Designing a minibinder against a TonB C-terminal domain-containing protein

The edge of a beta strand offers a binder backbone hydrogen bonds, but the side chains around it mix hydrophobic, polar and charged groups that must all be accommodated at once. Such an edge, flanked by loops, formed the site on this target, a TonB C-terminal domain-containing protein from Betaproteobacteria. All structures and binding effects described here were computed rather than measured.

Target sequence: MQSKLRNLTARVGLATALGLSLHLVSLPVAAQSAPKVVKKTPLDFPAEAIRNGIDKGVVRAKLTIDGEGAVTDVTVVDVQPPQARVLRKTVVEGLRPWKFEAGKAGSFEMQVVMSNE

Starting binder: MAYSLSEIESLFDGEIIGIEKDKDGNIYIDLKKDESDGKYYPFFYLRPDKNDPDKYHLVLEVKRKKKSQ

Folding the sequences together gives this model.
């Protein structure tokens, strides 16, 4: 009775195909999407920036959202021009009261363009 | 970081009242619930990536609100 050896050979071929599928699935997990905004609050252009002659700046920020949709961290990744670093605190503190949809904990980046006009 | 439209689509989930594209290709999506109560109005728009035509940068713009309405 040698039929059991033939079944073993067929199962080996099936396992090889599944291995390739698992590799492809891992790629989509690297993508990060921005969750739905539930509450936005205003960001005020800081008076310190105006005193220093800064009337516009771009702050690239990374936001971290918990499972309740609260902003738990705001990290400044870059500031352009470098002289606009005074805007960093306004962005970090201004985004903390924001709320996002619950159940989608994670991080995402955005460019925050601030202008006093 | 540049995103595909599907990666940022949820930011615009709501009642859309307007979609505008400017001469530089930036896409502005106005939502009914985006009315601001402060001096400065925060809004999102998408700036096309210079290298990948299927990707956009998520921009949050904060501008002084005009009182001309």

The binder's fourth strand paired with target Gln111, Val113 and Ser115 through the backbones of Leu58, Leu60 and Val62. Every mutation was made in the binder, and each variant was compared with the parent sequence, meaning the best design up to that point.

The first variant changed Glu35 to Phe, at a loop position with no stable contact, and Arg64 to Pro, where the fourth strand grazed target Ser115, Asn116 and Glu117. The mutations greatly boosted predicted affinity and were carried forward. In a shifted pose, Phe35 lay against target Trp98 and Pro64 against Asn116 and Glu117, while binder Lys39 gained a backbone hydrogen bond to target Asp44. Aromatic packing and a stiffer strand end may both have helped.

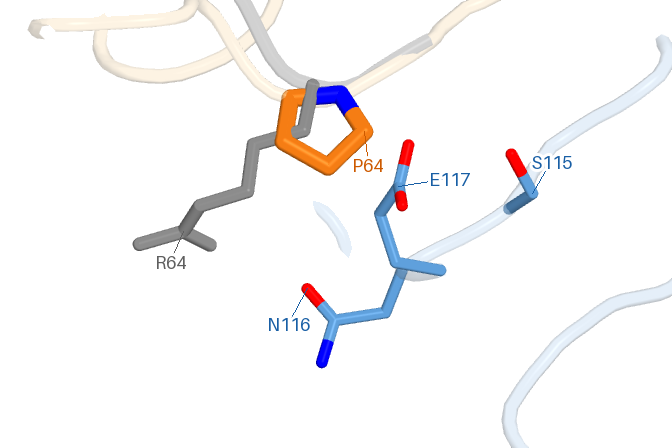
Arg64 to Pro beside target Ser115, Asn116 and Glu117, with the old side chain gray, the new one orange and target residues blue. Only one of the repeated predictions is pictured each time, with dashes for its possible hydrogen bonds; a bond that most other predictions lack is treated as absent in the text.

Leu11 to Gln, in the helix, was paired with Leu60 to Tyr, in the fourth strand. Leu11 had touched target Phe100 and Phe108, and Leu60 target Trp98, Met110 and Val112. Predicted binding was greatly diminished, and no reliable pose emerged. Glutamine may have been too polar for the aromatic patch, or tyrosine too bulky for the leucine's space.

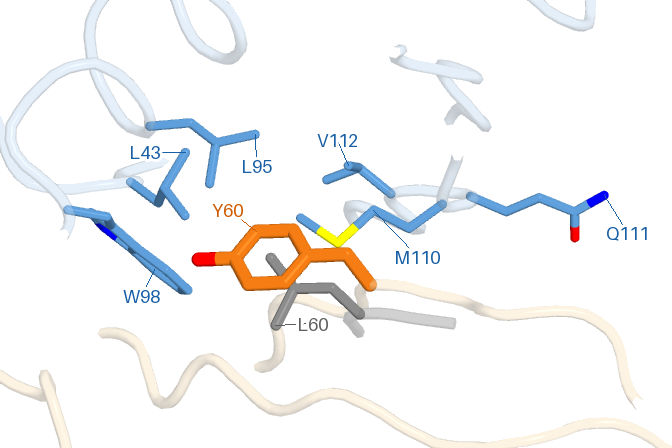
Leu60 to Tyr, overlaid on the parent pose near target Trp98, Met110 and Val112.

Next came Asp37 to Thr, in a loop that brushed target Pro42 and Asp44, and binder Pro42 to Asn, where the third strand met target Trp98. The pair was a predicted improvement and entered the parent sequence. The pose shifted, with Thr37 lying along target Pro42 to Asp44 and hydrogen bonding to Asp44, while Asn42 bonded to the backbone of target Leu43. Binder Leu11 also paired with the backbone of target Val37. Neutral hydrogen bonding groups plausibly suited this loop's acid and exposed backbone.

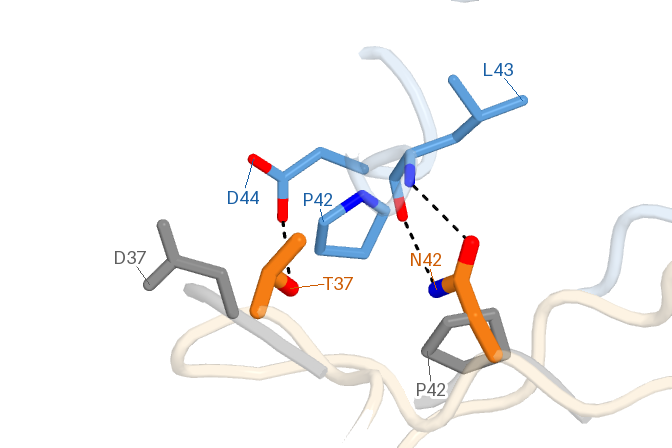
Binder Asp37 to Thr and Pro42 to Asn beside target Pro42, Leu43 and Asp44.

Ser10 to Glu altered a helix contact with target Ser33, and Tyr40 to Ile replaced a third-strand ring that touched target Asp44 and Phe45 and hydrogen bonded to Asn116. For this variant, modelled affinity declined. Glu10 still met Ser33, but Ile40 kept only Asp44, which binder Thr37 no longer held. The missing tyrosine seemed the likelier cause, though it was not isolated.

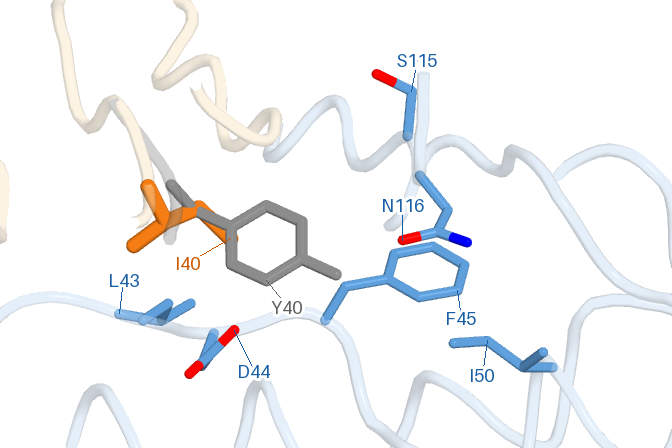
Tyr40 to Ile near target Asp44, Phe45 and Asn116.

Tyr3 to Leu, Phe35 to Glu and Tyr45 to Phe were made together. On the target, Tyr3 had touched Phe108 and bonded to the Glu109 backbone, Phe35 now covered Lys40, Thr41 and Pro42, and Tyr45 skimmed Val113. Here the mutations lowered predicted binding. The binder moved, Leu3 and Phe45 had no lasting partners, and Glu35 reached only Lys40, suggesting a cost to stripping rings from the binder's loops.

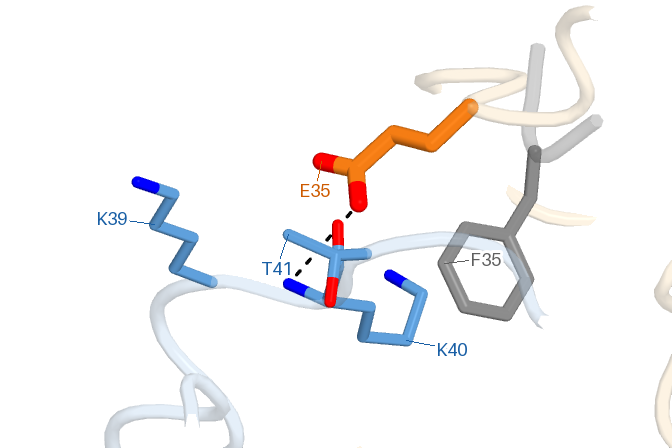
Phe35 to Glu beside target Lys39, Lys40 and Thr41.

Another variant combined Tyr3 to Asn, at the same loop contact, with Phe44 to Glu and Val62 to Gln. Third-strand Phe44 had rested on target Lys40 and Trp98, and Val62 on target Leu43 and Met114. The mutations severely compromised predicted affinity, leaving no dependable pose. Burying polar groups against these largely nonpolar partners was probably costly.

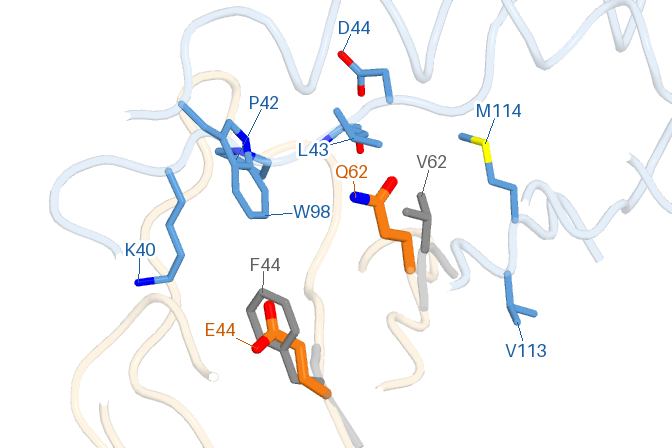
Val62 to Gln and Phe44 to Glu, overlaid on the parent pose near target Leu43, Trp98 and Met114.

Asp30 to Trp, at a second-strand position without a steady partner, accompanied Val62 to Ser, at the contact with target Leu43 and Met114. Computed binding was sharply diminished, and the binder could not be placed with confidence. Serine, like glutamine, would poorly replace valine's hydrophobic surface, although Trp30 may also have interfered.

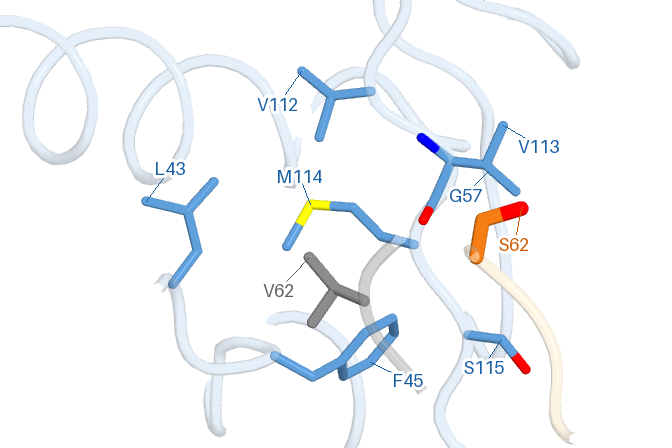
Val62 to Ser, overlaid on the parent pose near target Leu43, Phe45 and Met114.

Asp13 to Asn, Leu58 to Asp and Lys63 to Arg followed. On the target, loop residue Asp13 had made a backbone hydrogen bond to Lys36, Leu58 had touched Phe108 and Met110, and Lys63 had grazed Ser115. The set was predicted to be a major setback. Asp58 stayed paired with target Gln111 but lost the side-chain packing, and binder Met1 and Tyr3 lost contacts as the pose shifted. A charge on a hydrophobic patch was the likeliest problem.

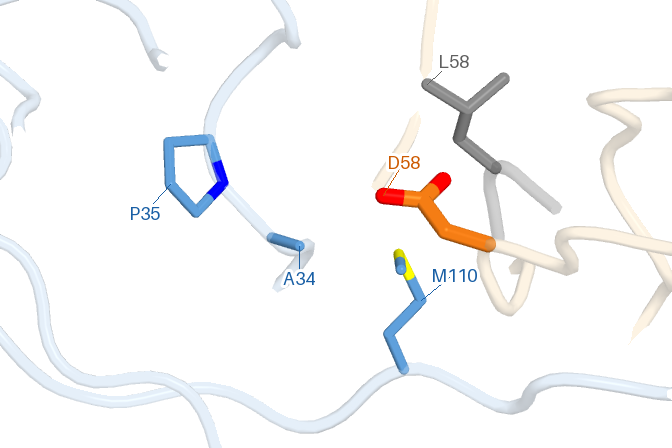
Leu58 to Asp near target Ala34, Pro35 and Met110.

Glu9 to Arg changed a helix residue with no regular contact, and Glu61 to Tyr a strand residue lying on target Val113. For this variant, predicted affinity held steady, and the parent sequence was retained. Despite a shifted pose and a new hydrogen bond from binder Ser68 to target Asn116, Arg9 found no partner and Tyr61 simply took over the Val113 contact.

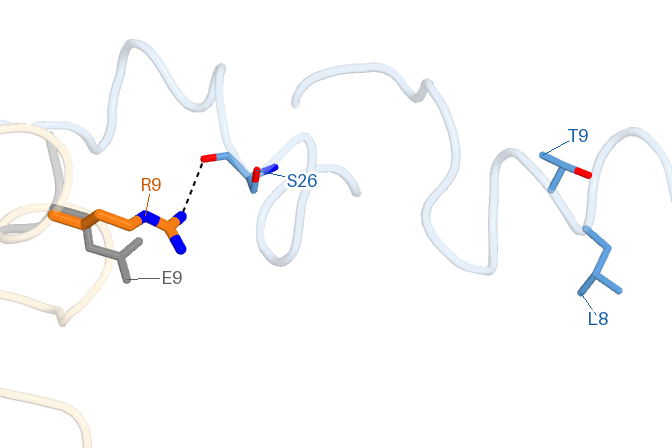
Glu9 to Arg, shown with target Leu8, Thr9 and Ser26.

Met1 to Gly and Ala2 to Thr were combined with Ser10 to Glu. Met1 had packed and hydrogen bonded with target Glu109, Ala2 had no stable contact, and Ser10 touched target Ser33. Here the mutations raised predicted binding, and all three were kept. Gly1 retained the backbone bond and Glu10 added a hydrogen bond to Ser33. Binder Glu7 reached target Ala34, and binder Asp13 formed a salt bridge with target Lys36. A better seated helix may explain the gain, though no single mutation could be credited.

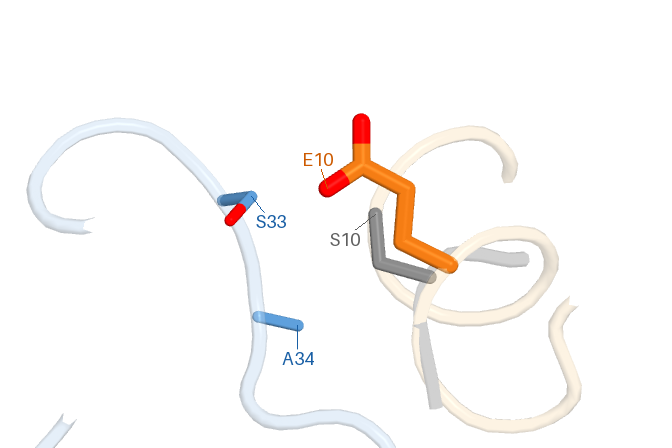
Ser10 to Glu beside target Ser33 and Ala34.

Leu11 to Lys replaced a side chain on target Val37 and Phe108, and Glu61 to His one on target Val113. The mutations heavily compromised modelled affinity. His61 kept its contact, but Lys11, though still paired with the Val37 backbone, traded both hydrophobic partners for Ala34. Binder Gly1 and Glu10 also lost their hydrogen bonds. As with glutamine earlier, a polar group seemed ill suited to position 11.

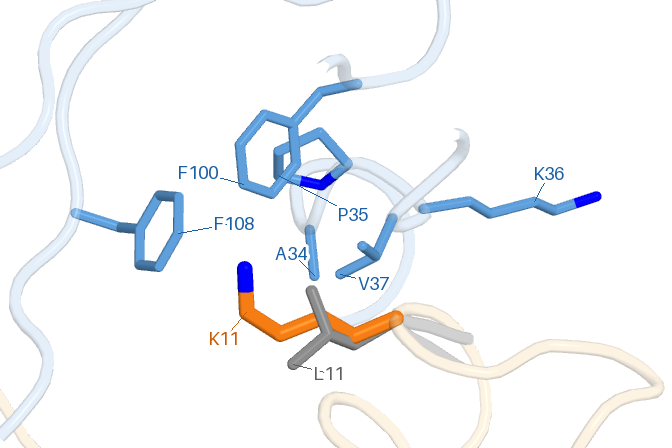
Leu11 to Lys near target Ala34, Val37, Phe100 and Phe108.

Gly1 to Leu, at the backbone bond to target Glu109, came with Pro64 to Ala, at the contact with target Asn116 and Glu117. The mutant's predicted binding was diminished. Leu1 touched Glu109 without the hydrogen bond, and Ala64 gave up Glu117 while gaining backbone pairing with target Ser115. That pairing apparently did not offset the losses, which included helix packing against target Ser33 and Ala34.

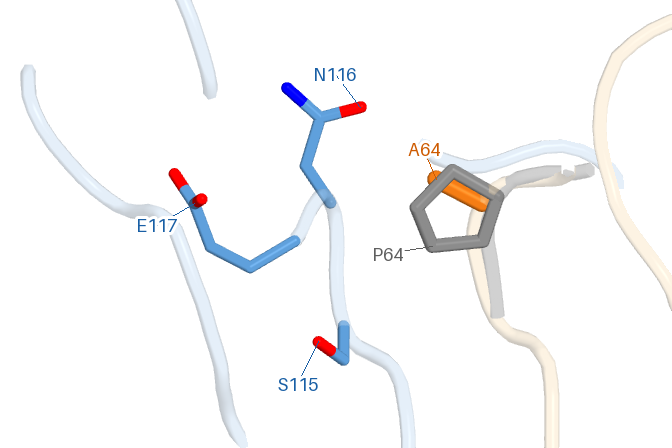
Pro64 to Ala beside target Ser115, Asn116 and Glu117.

Asp13 to Thr changed the salt bridge partner of target Lys36, and Leu60 to Val a side chain among target Leu43, Trp98 and Met110. The pair was a predicted setback. Thr13 made no steady contact, while Val60 kept its strand pairing and touched Met110 and Val112 but missed Leu43 and Trp98. Lost charge pairing, shorter reach or both could have been responsible.

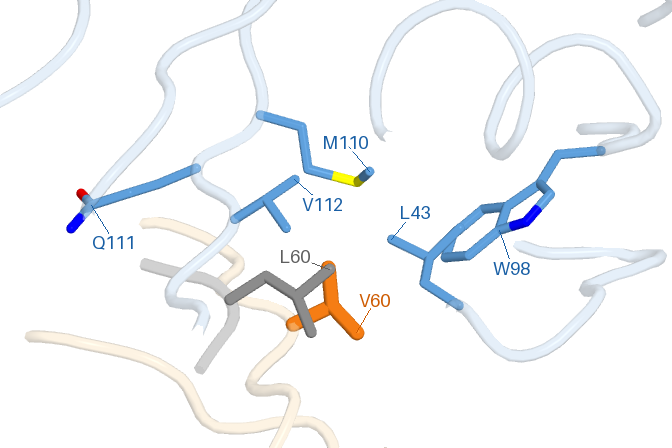
Leu60 to Val among target Leu43, Trp98, Met110 and Val112.

In the third strand, Phe44 to Leu altered the contact with target Lys40 and Trp98, and Tyr45 to Met a glancing one with target Val113. For this variant, computed affinity declined steeply. Leu44 kept both partners and Met45 had none, but the pose moved, and binder Gly1 and Tyr3 lost their bonds to target Glu109. The local contacts did not explain so large an effect; the rings may have helped orient the binder.

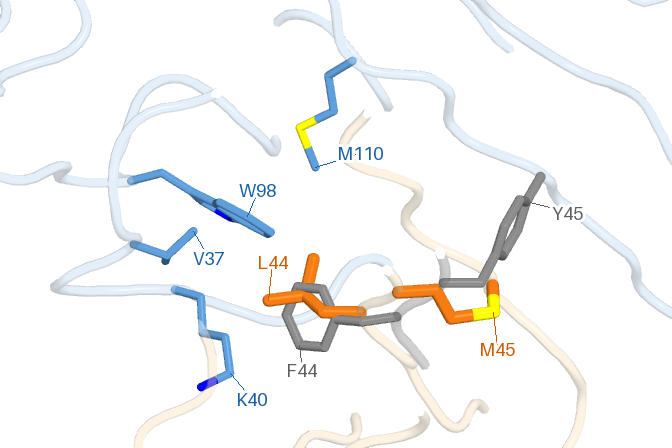
Phe44 to Leu and Tyr45 to Met, shown with target Val37, Lys40, Trp98 and Met110.

Gly1 to Arg, Phe35 to Tyr and Tyr40 to Phe changed, respectively, the bond to target Glu109, the ring over target Lys40 to Pro42, and the side chain bonded to target Asn116. Here the mutations greatly lowered predicted binding. Arg1 merely rested against Glu109, Tyr35 kept only Lys40, and Phe40 held Asp44 and Phe45 but lost Asn116. The hydroxyl of Tyr40 probably mattered, although the losses were spread across the interface.

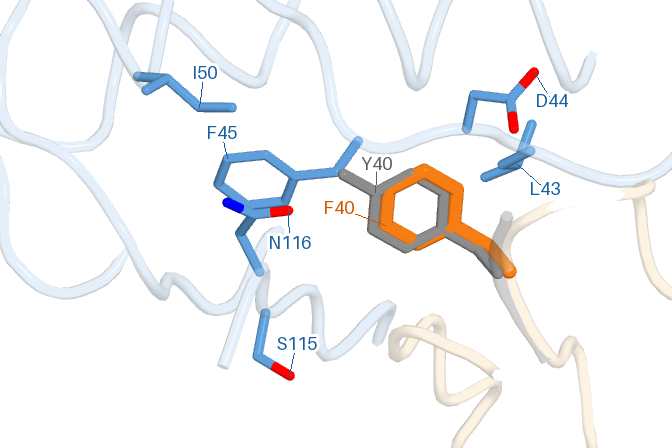
Tyr40 to Phe near target Asp44, Phe45 and Asn116.

Tyr40 to Asp was joined by Asn42 to Val and Leu58 to Val. On the target, Tyr40 had engaged Asp44, Phe45 and Asn116, Asn42 had bonded to the Leu43 backbone, and Leu58 had covered Phe108 and Met110. The mutations badly compromised expected affinity, and no credible pose was found. Asp40 might have repelled Asp44, while valine lacked both asparagine's amide and leucine's length.

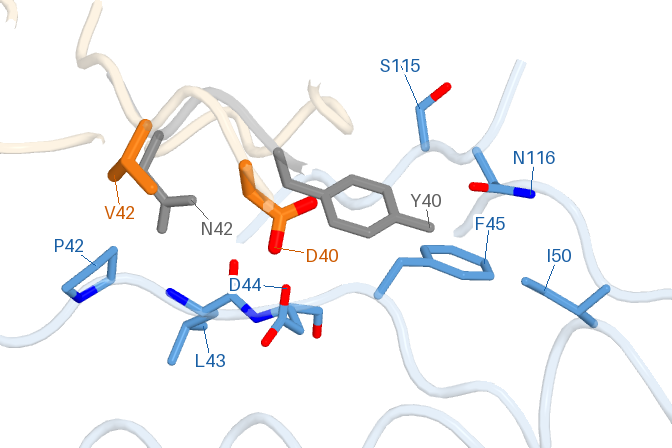
Tyr40 to Asp and Asn42 to Val, overlaid on the parent pose near target Pro42, Leu43, Asp44 and Asn116.

Tyr40 to Thr revisited the position by target Asp44, Phe45 and Asn116, alongside Glu61 to Val over target Val113. Modelled binding was much diminished. Thr40 hydrogen bonded to Asp44 but reached neither Phe45 nor Asn116, Val61 scarcely met Val113, and the helix lost contacts too. Threonine, like isoleucine, seemed too short to bridge tyrosine's partners.

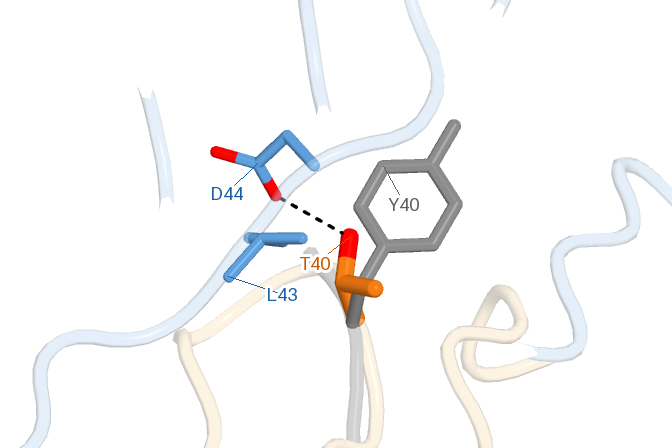
Tyr40 to Thr beside target Leu43 and Asp44.

Glu7 to Lys, Leu11 to Glu and Asp13 to Tyr changed the helix and adjoining loop. On the target, Glu7 had met Ala34, Leu11 had met Val37 and Phe108, and Asp13 had paired with Lys36. The combination was a large predicted setback. In a shifted pose, Lys7 grazed target Ser33, Tyr13 had no partner, and Glu11 formed a salt bridge with target Lys104 close to the like charge of Glu101. That bridge was probably a poor exchange for hydrophobic packing and backbone pairing.

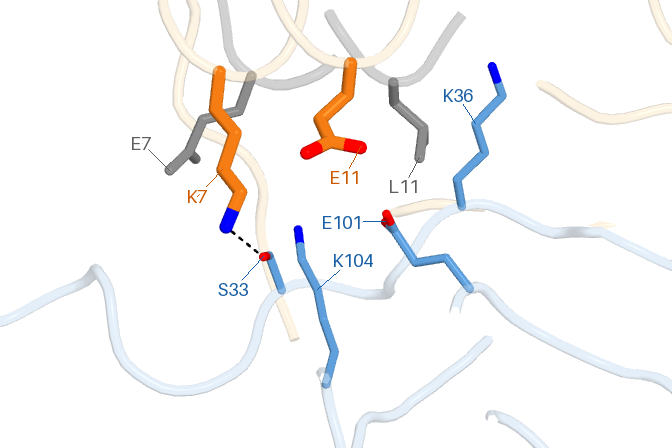
Leu11 to Glu and Glu7 to Lys, shown with target Ser33, Lys36, Glu101 and Lys104.

Phe35 to Trp enlarged the ring over target Lys40, Thr41 and Pro42, while Arg47 to Thr shortened a third-strand side chain hydrogen bonded to target Gln111. For this variant, predicted affinity declined. Trp35 kept those partners and added target Trp98, but Thr47 lost Gln111. The missing bond may have outweighed the extra packing, or the larger ring may itself have fitted less well.

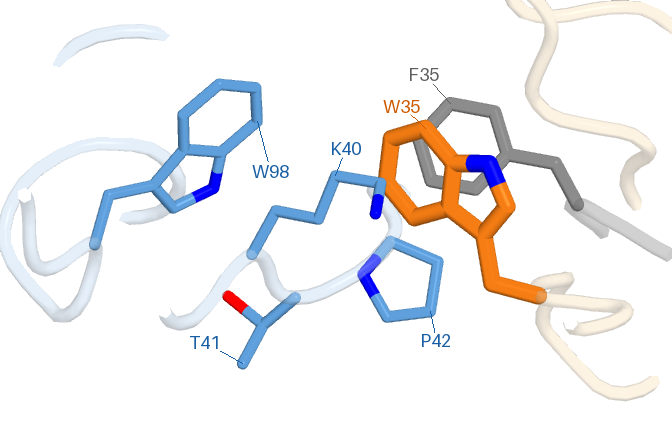
Phe35 to Trp beside target Lys40, Thr41, Pro42 and Trp98.

The best design overall carried Met1 to Gly, Ala2 to Thr, Ser10 to Glu, Glu35 to Phe, Asp37 to Thr, Pro42 to Asn and Arg64 to Pro. It was predicted to bind far better than the starting binder, with a confidently modelled interface.

Final binder: GTYSLSEIEELFDGEIIGIEKDKDGNIYIDLKKDFSTGKYYNFFYLRPDKNDPDKYHLVLEVKPKKKSQ

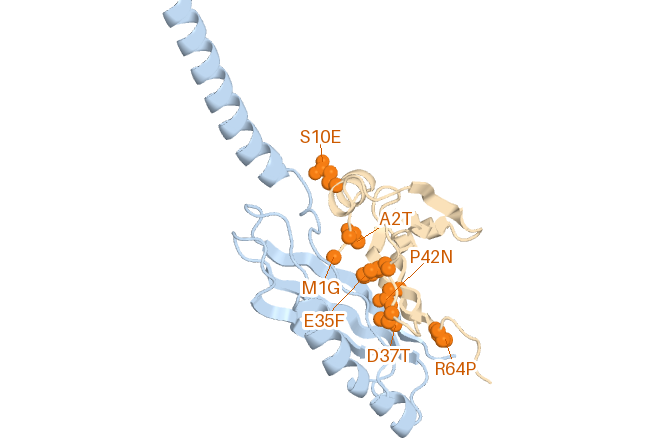
The final complex, with the target pale blue, the binder pale orange and side chains that differ from the start as orange spheres.

The predictions favored a binder strand paired with target Gln111 to Ser115, with Leu58, Leu60 and Val62 covering the hydrophobic surface of target Leu43, Trp98, Phe108, Met110 and Met114. Binder Leu11, Tyr3, Phe35 and Phe44 extended that packing, and Tyr40 offered both a ring for target Phe45 and a hydroxyl for Asn116. Around the rim they favored matched polar groups: binder Thr37 and Asn42 for target Asp44 and the Leu43 backbone, Glu10 for target Ser33, Asp13 for target Lys36 and Arg47 for target Gln111, with Gly1 and Pro64 at the ends of the interface.

Because mutations came in groups, these preferences remained inferences. The predictions argued against polar or charged side chains at binder positions 11, 44, 58 and 62, against resizing the strand leucines or Phe44, and against every replacement tried for Tyr40. Intact backbone pairing was not enough when the side chains around it lost their partners.